Working an exposed strand: replacements in a minibinder against a PaaI family thioesterase

The target is a PaaI family thioesterase from Streptococcus, and the site on it poses a mixed chemical problem. One part is a strand, V67 to Y75, whose backbone can pair with a strand from a binder. Beside it lies a helix, with G44, G45, Y46, F48 and T49 offering small, aromatic and polar surfaces close together. Around these run loops rich in polar groups, including N37, H41 and H43. A binder has to satisfy the strand's hydrogen bonds, cover the greasy patches and still suit the loops.

The 77-residue starting minibinder meets the site with helix 1, the loop after it and strand 2. Each step below replaces one or two binder residues and is compared with the baseline, the best design so far. Structures and outcomes alike are computed, not measured: the binding effects are plausible, but they remain predictions.

Target sequence: MKDLKLTQIVAFDNAIIEEVGEGHVLVSTVVGQQSLNIYGHAHGGYLFTLCDEVSGLTAMTVGCDTVTIQSNINYLKAAKVGQKLWIQSNMLHNGRTTKVIEVTIKNEGANLLVKGTFTMFVTGLRDSKEDEV
Starting binder, the first baseline: GRRRRTDRFTRDFTLFLRAGNGDLFYQLMKAASADDPPLDDDATVNVNVNLLPVELDDDGSILYLVTATITETRRRR

Predicted structure:
């Protein structure tokens, strides 16, 4: 499996890639003060970006660089400051030009907080022996 | 007992955004949801986003046309 890294933004300072396999990634993080909306809950944009980042990492596990072209996400239950979140991905479709990836966010009680589906468009292959252009 | 009712509120957003993939989503969601509706036991939120690259600049940056639909569904008592 190739080395994977999350994008360096302040919201992800404490995020940890816990597990990596072909077509799946597990990330953990703790909701920080800078990631809250005006109601004191994790901001929807923060949760969205976590799912989008994990989707991109998941595409990398099958050798592809991608960009997101479509997503649908459901916010089902609030994530609160200080909660530990688990972001789990699963590749549903591994096409040559298009990947479809499901991502969930759960809290420590295994409650489903967020469910998203991301459509990724392949822009290139990661460095490998097969990619000899 | 009273019949359960559901309220549904939808907002659409269209904007041009120059950013990387993950940063683009973060900026879009922050701009579109500045006052993010609270999630409580009676509400859920759905977001659908489409991103179209419309311009590639000489420095390699990409301008996206982004459309998003944000729908809140709330149960009434």
């Amino acid at each position: 499996m190739k080395d994977l890294k999350l994008t360096q933004i302040v919201a992800f300072d404490n995020a940890i890639i816990e597990e990596v396999g072909e077509g799946h990634v597990l990330v953990s993080t703790v909701v920080g003060q800078q990631s809250l909306n005006i109601y004191g809950h994790a901001h929807g944009g923060y949760l969205f970006t976590l799912c989008d980042e994990v989707s991109g990492l998941t595409a990398m596990t099958v050798g592809c660089d991608t960009v997101t072209i479509q997503s649908n996400i459901n916010y089902l239950k609030a994530a609160k400051v200080g909660q530990k979140l688990w972001i789990q991905s699963n590749m549903l479709h591994n096409g040559r030009t298009t990947k479809v990836i499901e991502v969930t966010i759960k809290n420590e009680g295994a409650n489903l907080l967020v469910k998203g589906t991301f459509t990724m468009f392949v822009t290139g292959l990661r460095d490998s022996k097969e990619d000899e252009v | 007992g009273r019949r359960r009712r559901t309220d549904r509120f939808t907002r659409d957003f269209t904007l041009f955004l120059r950013a990387g993939n993950g940063d683009l989503f973060y900026q879009l969601m922050k701009a579109a949801s500045a006052d993010d509706p609270p999630l409580d036991d009676d509400a859920t939120v759905n977001v659908n986003v489409n991103l179209l690259p419309v311009e590639l600049d000489d420095d390699g940056s990409i301008l996206y046309l982004v459309t998003a639909t944000i729908t809140e569904t709330r149960r009434r008592r």

1. The first step pairs L39Q, in the loop before strand 2, with L51Q, near the end of that strand. The likely effect of L39Q and L51Q is that predicted binding gets neither stronger nor weaker, so the baseline stays. L39 packs on the target's Y75, K77 and A78; Q39 keeps only A78 but adds a backbone pairing with it. Q51 holds L51's contacts with the target's T68 and I69. Glutamine is polar yet still long, which may be why it can stand in here.

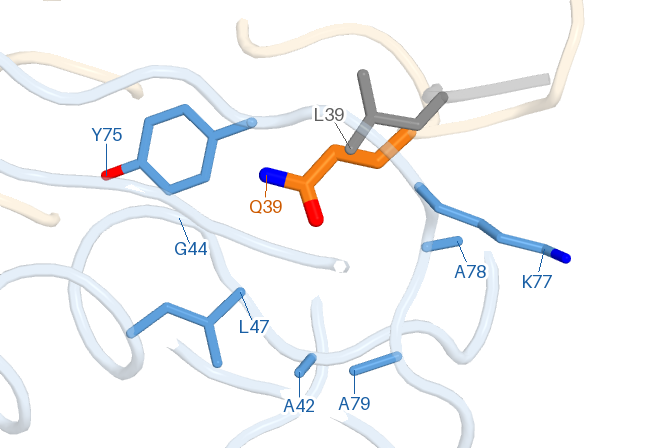
L39Q on the binder, old side chain gray and new one orange, with target residues including Y75, K77 and A78 in blue. In every panel, a dashed line is a polar contact in that particular model; the text counts only contacts that most of the models share.

2. Next come F25W in helix 1 and V47I in the middle of strand 2. When introduced into this binder, F25W and V47I are predicted to have no effect on binding to the target, and the baseline is unchanged. W25 still packs on the target's F48 but loses D52. I47 keeps both the backbone pairing with the target's I73 and the packing on I73 and Y75. Both replacements preserve character, aromatic for aromatic and greasy for greasy, which probably explains the small effect.

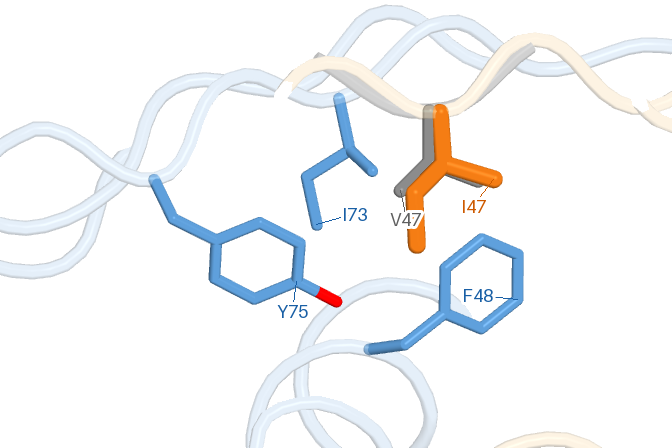
V47I on the binder, beside the target's F48, I73 and Y75.

3. This step joins G22S, in the loop before helix 1, to V45R, early in strand 2. Against the target, G22S and V45R make for a worse binder, by prediction, and are not carried forward. G22 only grazes the target's T49 and E53, and S22 loses even that. R45 keeps V45's backbone pairing and packing with the target's Y75, while the binder's L39 loses its contact with the target's A78. A charged side chain in a greasy one's place may be part of the cost, but the two replacements can't be separated.

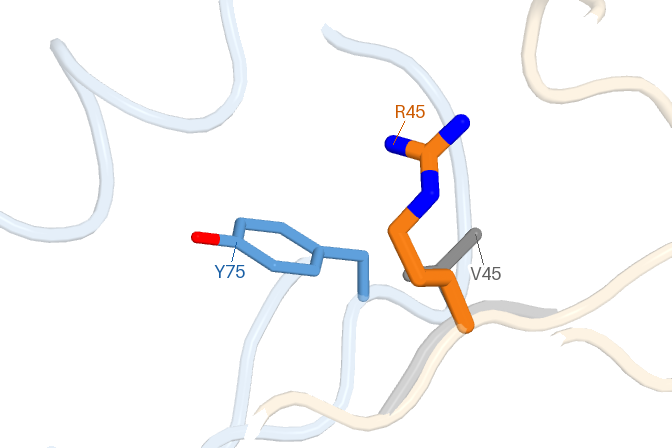
V45R on the binder, beside the target's Y75.

4. N46P falls in strand 2, between V45 and V47. Logged N46P. Predicted affinity for the target: much worsened, so N46 stays. Its side chain hydrogen-bonds to the target's N72 and N74 and to the backbone of I73. With P46, the model no longer places the residue against the target with any confidence. Proline has neither asparagine's polar side chain nor its freedom to sit in a paired strand, a likely reason for so large a loss.

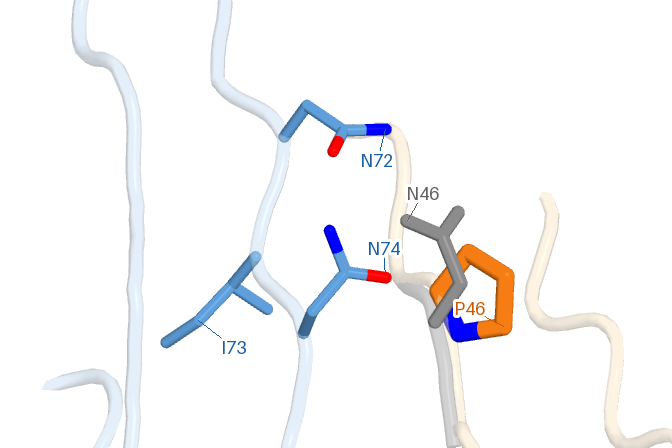
N46P on the binder, beside the target's N72, I73 and N74.

5. Two strand 2 positions change together here, V45Q and V47M. Note: V45Q and V47M are expected to leave the complex with the target unchanged, and the baseline holds. Q45 retains the pairing and packing with the target's Y75. M47 keeps V47's contacts with the target's I73 and Y75 and reaches F48 as well. Methionine is greasy like valine, and glutamine, though polar, carries no charge; that may be why the pair is tolerated.

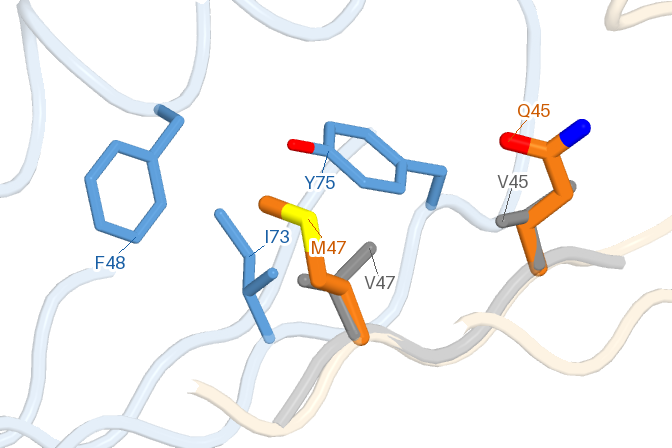
V47M and V45Q on the binder, beside the target's F48, I73 and Y75.

6. Both replacements are in loops: G20P ahead of helix 1, and P38D just before strand 2. The binder is changed by G20P and P38D. What follows for binding is, in the prediction, no net effect, and neither is kept. Position 20 has no steady target contact before or after. D38 still packs on the target's Y39, as P38 does, and gains a hydrogen bond to H41. An acid suits a histidine, but the extra bond brings no visible benefit to the pair.

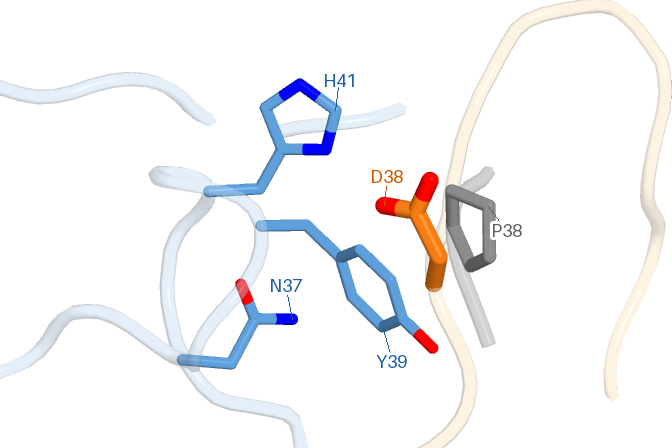
P38D on the binder, beside the target's N37, Y39 and H41.

7. M29L, in helix 1, is tried with L39G, in the loop before strand 2. The likely effect of M29L and L39G is that modelled binding gets neither stronger nor weaker; the baseline stands. M29 packs on the target's G45 and F48, whereas L29 makes only faint contact with H43 and G45. G39, with no side chain, gives up everything L39 had on the target's Y75, K77 and A78. The contacts alone would suggest a loss, so they don't explain this result.

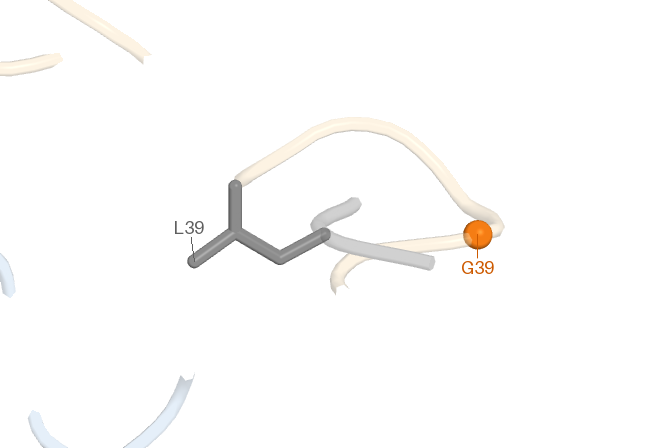
L39G on the binder, with the old binder laid onto the new pose; no target residue is close enough to be drawn.

8. Here Y26T, in helix 1, comes with A34R, in the loop that follows. When introduced into this binder, Y26T and A34R are predicted to have no effect on binding to the target, and they are set aside. Y26 packs on the target's G45, Y46 and T49, and its backbone hydrogen-bonds to T49; T26 keeps none of this. A34's light touch on the target's I38 also goes. The binder's F25 picks up T49, which may offset a little of the loss.

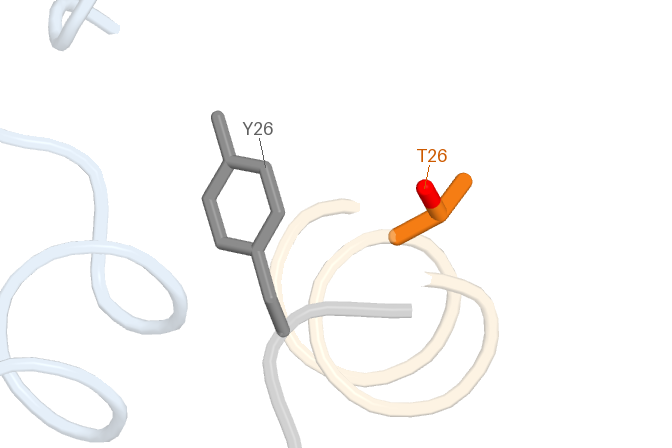
Y26T on the binder, with the old binder laid onto the new pose; no target residue is close enough to be drawn.

9. Positions 29 and 39 change again, now as M29S and L39F. Against the target, M29S and L39F make for an unchanged binder, as far as the model can tell, so the baseline remains. S29 is small and polar, and only brushes the target's H43 and G45. F39 still packs on the target's A78 but loses Y75 and K77. Elsewhere, the binder's N46 gains packing on the target's N74 while V49 loses F48. With gains and losses mixed, no single contact accounts for the outcome.

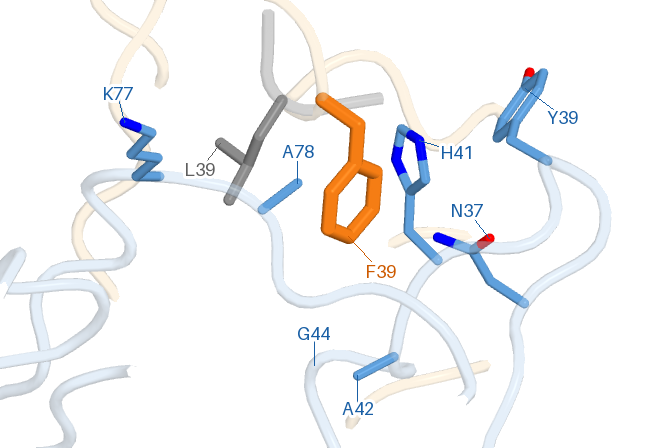
L39F on the binder, beside target residues including Y39, H41, K77 and A78.

10. A34E and P38G both alter the loop between helix 1 and strand 2. Logged A34E and P38G. Predicted affinity for the target: maintained, with no change to the baseline. A34 has only a light touch on the target's I38, and E34 has no steady contact. P38 packs on the target's Y39, and G38, lacking a side chain, merely grazes it. Since so little contact was there to lose, the small effect is unsurprising.

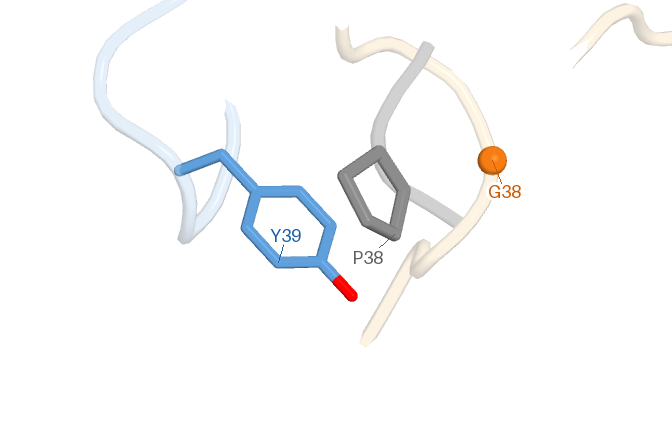
P38G on the binder, beside the target's Y39.

11. P37L is a single replacement in the same loop. Note: P37L is expected to strengthen the complex with the target, and it becomes part of the new baseline. P37 only grazes the target's Y39, while L37 forms a backbone hydrogen bond to N37. Around it, P38 gains backbone hydrogen bonds to the target's N37 and H41, and the side chain of D41 bonds to the backbone of A78. The cost is L39's packing on A78. Leucine constrains the chain less than proline does, which may let the loop settle against the target.

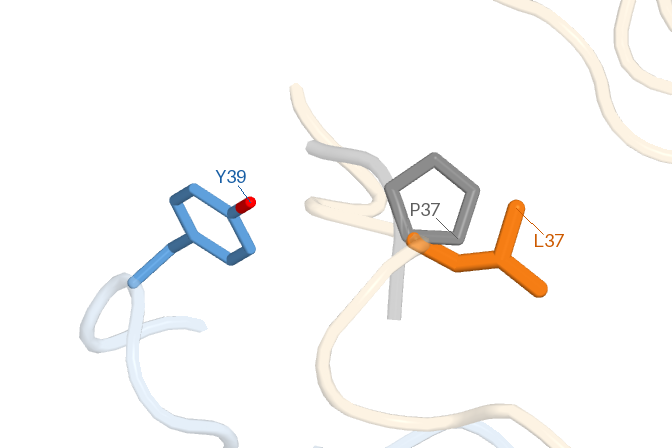
P37L on the binder, beside the target's Y39.

12. On the L37 baseline, D35E in the loop is paired with V45I in strand 2. The binder is changed by D35E and V45I. What follows for binding is a predicted impairment, and both are dropped. D35 packs on the target's I38 and has a backbone hydrogen bond to Y39; E35 keeps neither. I45 holds V45's contacts with Y75, but P38 loses its backbone bonds to the target's N37 and H41. Glutamate's extra length may disturb the loop, though the isoleucine could share the blame.

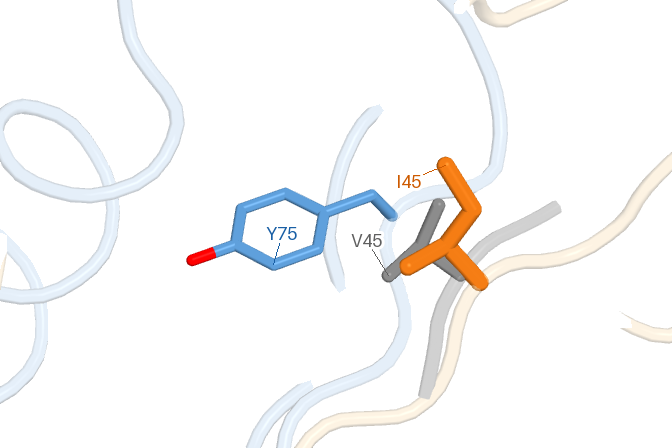
V45I on the binder, beside the target's Y75.

13. T6I lies in strand 1, away from the interface. The likely effect of T6I is that binding gets weaker, on the model's estimate, so T6 stays. Neither T6 nor I6 has a steady target contact. The binder's I62 gains packing on the target's V67, but P38 loses its backbone bond to N37, and D41 its bond to the backbone of A78. Swapping a polar residue for a greasy one may act indirectly, through the binder's own fold.

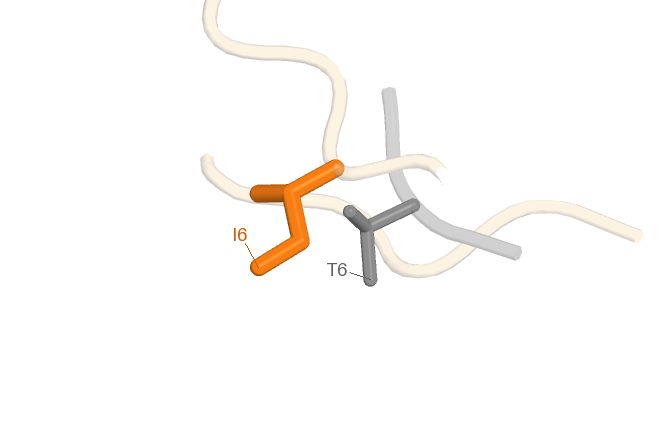
T6I on the binder; no target residue is close enough to be drawn.

14. G22S returns, this time alone. When introduced into this binder, G22S is predicted to impair binding to the target, and G22 is retained. The glycine lightly touches the target's T7, T49, D52 and E53. S22 gains a hydrogen bond to E53, and D36 packs on I38, yet P38 loses its backbone bond to the target's N37. Serine is bulkier than glycine, and the room it needs may cost more than its new bond returns.

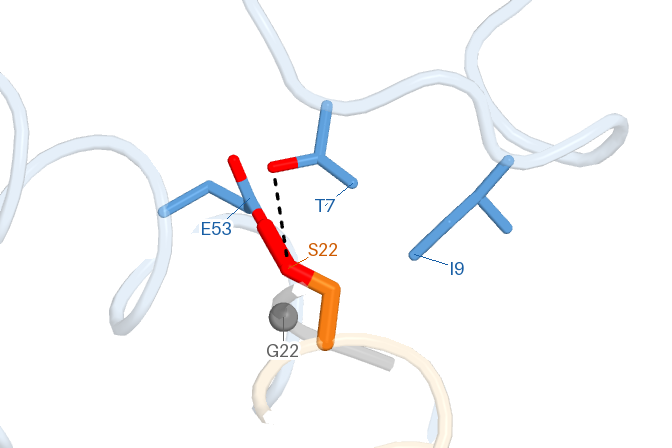
G22S on the binder, beside the target's T7, I9 and E53.

15. V45E tests strand 2 by itself. Against the target, V45E makes for a much worse binder, the model predicts, and it is rejected. E45 keeps both the pairing and the packing with the target's Y75, so the local contacts look intact. The losses are in the loop: L37 and P38 no longer make their backbone bonds to the target's N37 and H41. A negative charge replacing a greasy side chain is a likely source of the trouble.

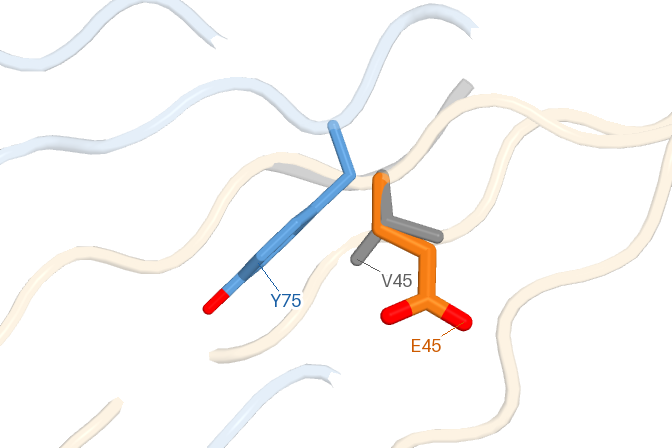
V45E on the binder, beside the target's Y75.

16. V45T in strand 2 is combined with S61G in strand 3. Logged V45T and S61G. Predicted affinity for the target: much worsened, and the baseline stays. T45 keeps V45's contacts with Y75, and position 61 has no steady target contact in either form. P38 loses its backbone bond to H41, and D41 its bond to the backbone of A78. Threonine is close to valine in size but more polar, which may matter; glycine's flexibility in a strand may too.

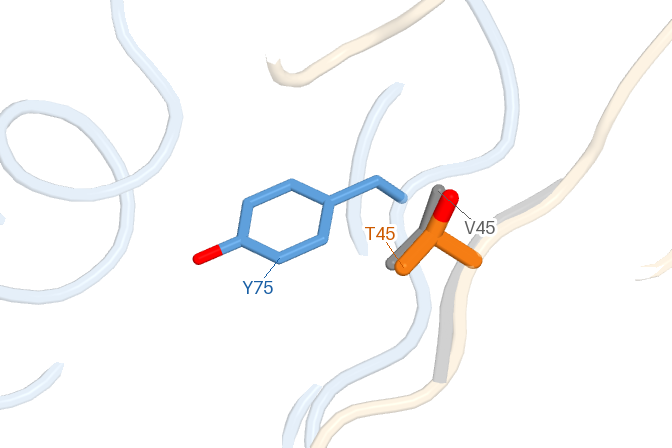
V45T on the binder, beside the target's Y75.

17. V47D puts an acid in the middle of strand 2. Note: V47D is expected to weaken the complex with the target greatly, so V47 is kept. D47 preserves the backbone pairing with I73 and gains a hydrogen bond to Y75, but gives up V47's packing on I73. L37, P38 and D41 also lose hydrogen bonds to the target's loops. A charge where a greasy side chain had packed probably costs more than one new bond repays.

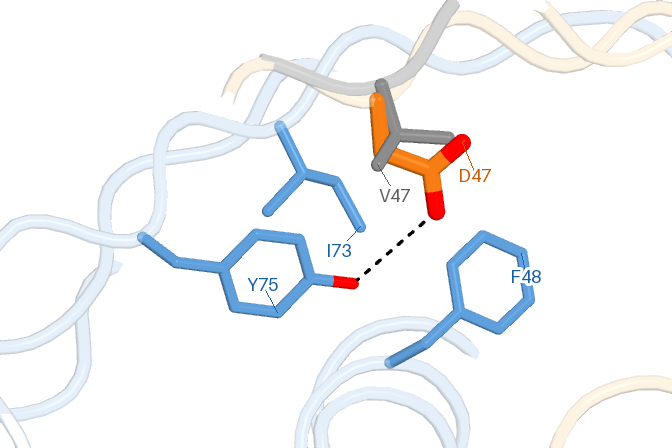
V47D on the binder, beside the target's F48, I73 and Y75.

18. Y26M, in helix 1, is joined by S61T, in strand 3. The binder is changed by Y26M and S61T. What follows for binding is a predicted enhancement, and both enter the new baseline. Y26 packs on the target's G45, Y46 and T49 and hydrogen-bonds to T49 and to the backbone of Q34. M26 gives up those bonds and T49, but packs on H43, G45 and Y46, while the binder's D35 now packs on H43. Methionine's flexible, greasy side chain may fit this patch well. Position 61 touches nothing on the target, and its share is unknown.

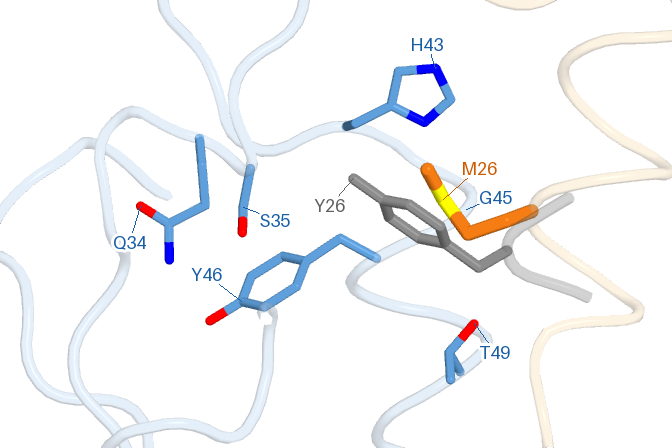
Y26M on the binder, beside target residues including Q34, H43, G45, Y46 and T49.

19. F9T and D12T both fall in strand 1. The likely effect of F9T and D12T is that predicted binding gets weaker, so neither is adopted. No steady target contact exists at either position, before or after, and the binder's F25 even gains packing on the target's T68. The interface doesn't explain the loss. Removing a large aromatic side chain may unsettle the binder's own fold, but the pair can't be split.

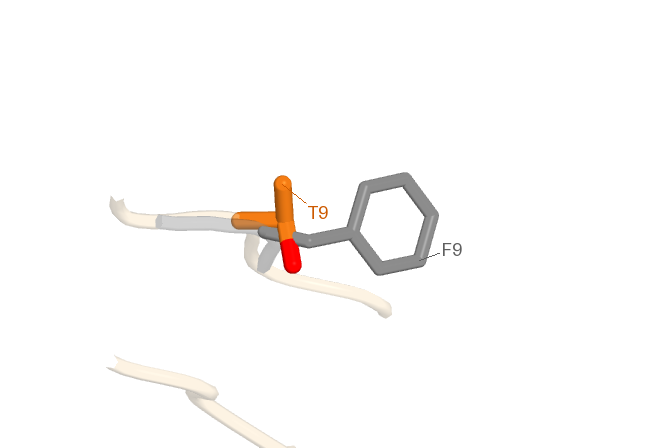
F9T on the binder; no target residue is close enough to be drawn.

The best design overall is therefore the one from step 18, carrying P37L, Y26M and S61T. It is predicted to bind far better than the starting design, and its modelled interface is confident.

Final binder sequence: GRRRRTDRFTRDFTLFLRAGNGDLFMQLMKAASADDLPLDDDATVNVNVNLLPVELDDDGTILYLVTATITETRRRR

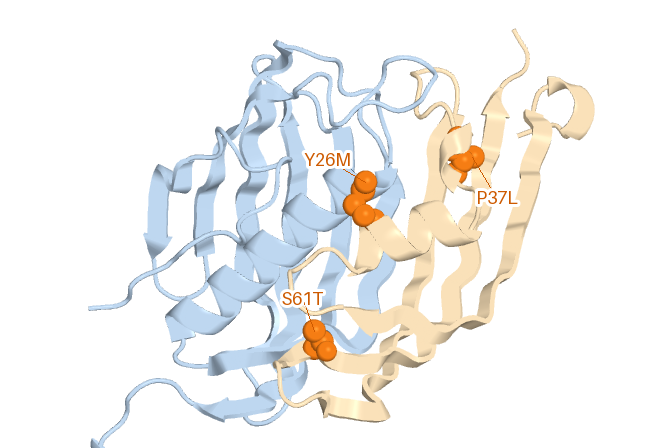
The whole final complex, target pale blue and binder pale orange, with the side chains that differ from the start as orange spheres.

What does this target want from a binder? Above all, the predictions favor a strand that pairs with the target's I69 to Y75. At binder position 47 they favor a greasy side chain: isoleucine and methionine were tolerated in pairs, while aspartate alone was very costly. Valine is the safest choice at 45. Glutamate alone did great harm there, and arginine, isoleucine and threonine all came in losing pairs, though glutamine passed in a neutral one. N46 should keep its polar side chain for the target's N72, I73 and N74, and proline should stay out of that position.

In the loop, the predictions favor leucine over proline at 37, along with the backbone bonds to the target's N37 and H41 that accompany it. Glycine at 22 looks worth keeping. On helix 1, methionine at 26 belongs to the best design, but its benefit is not separated from that of S61T. Positions 29, 34, 38 and 39 look forgiving, though they were only ever changed in pairs.

Two cautions remain. A new hydrogen bond is no guarantee of gain, as G22S and V47D show. And residues far from the target, such as T6, can still matter.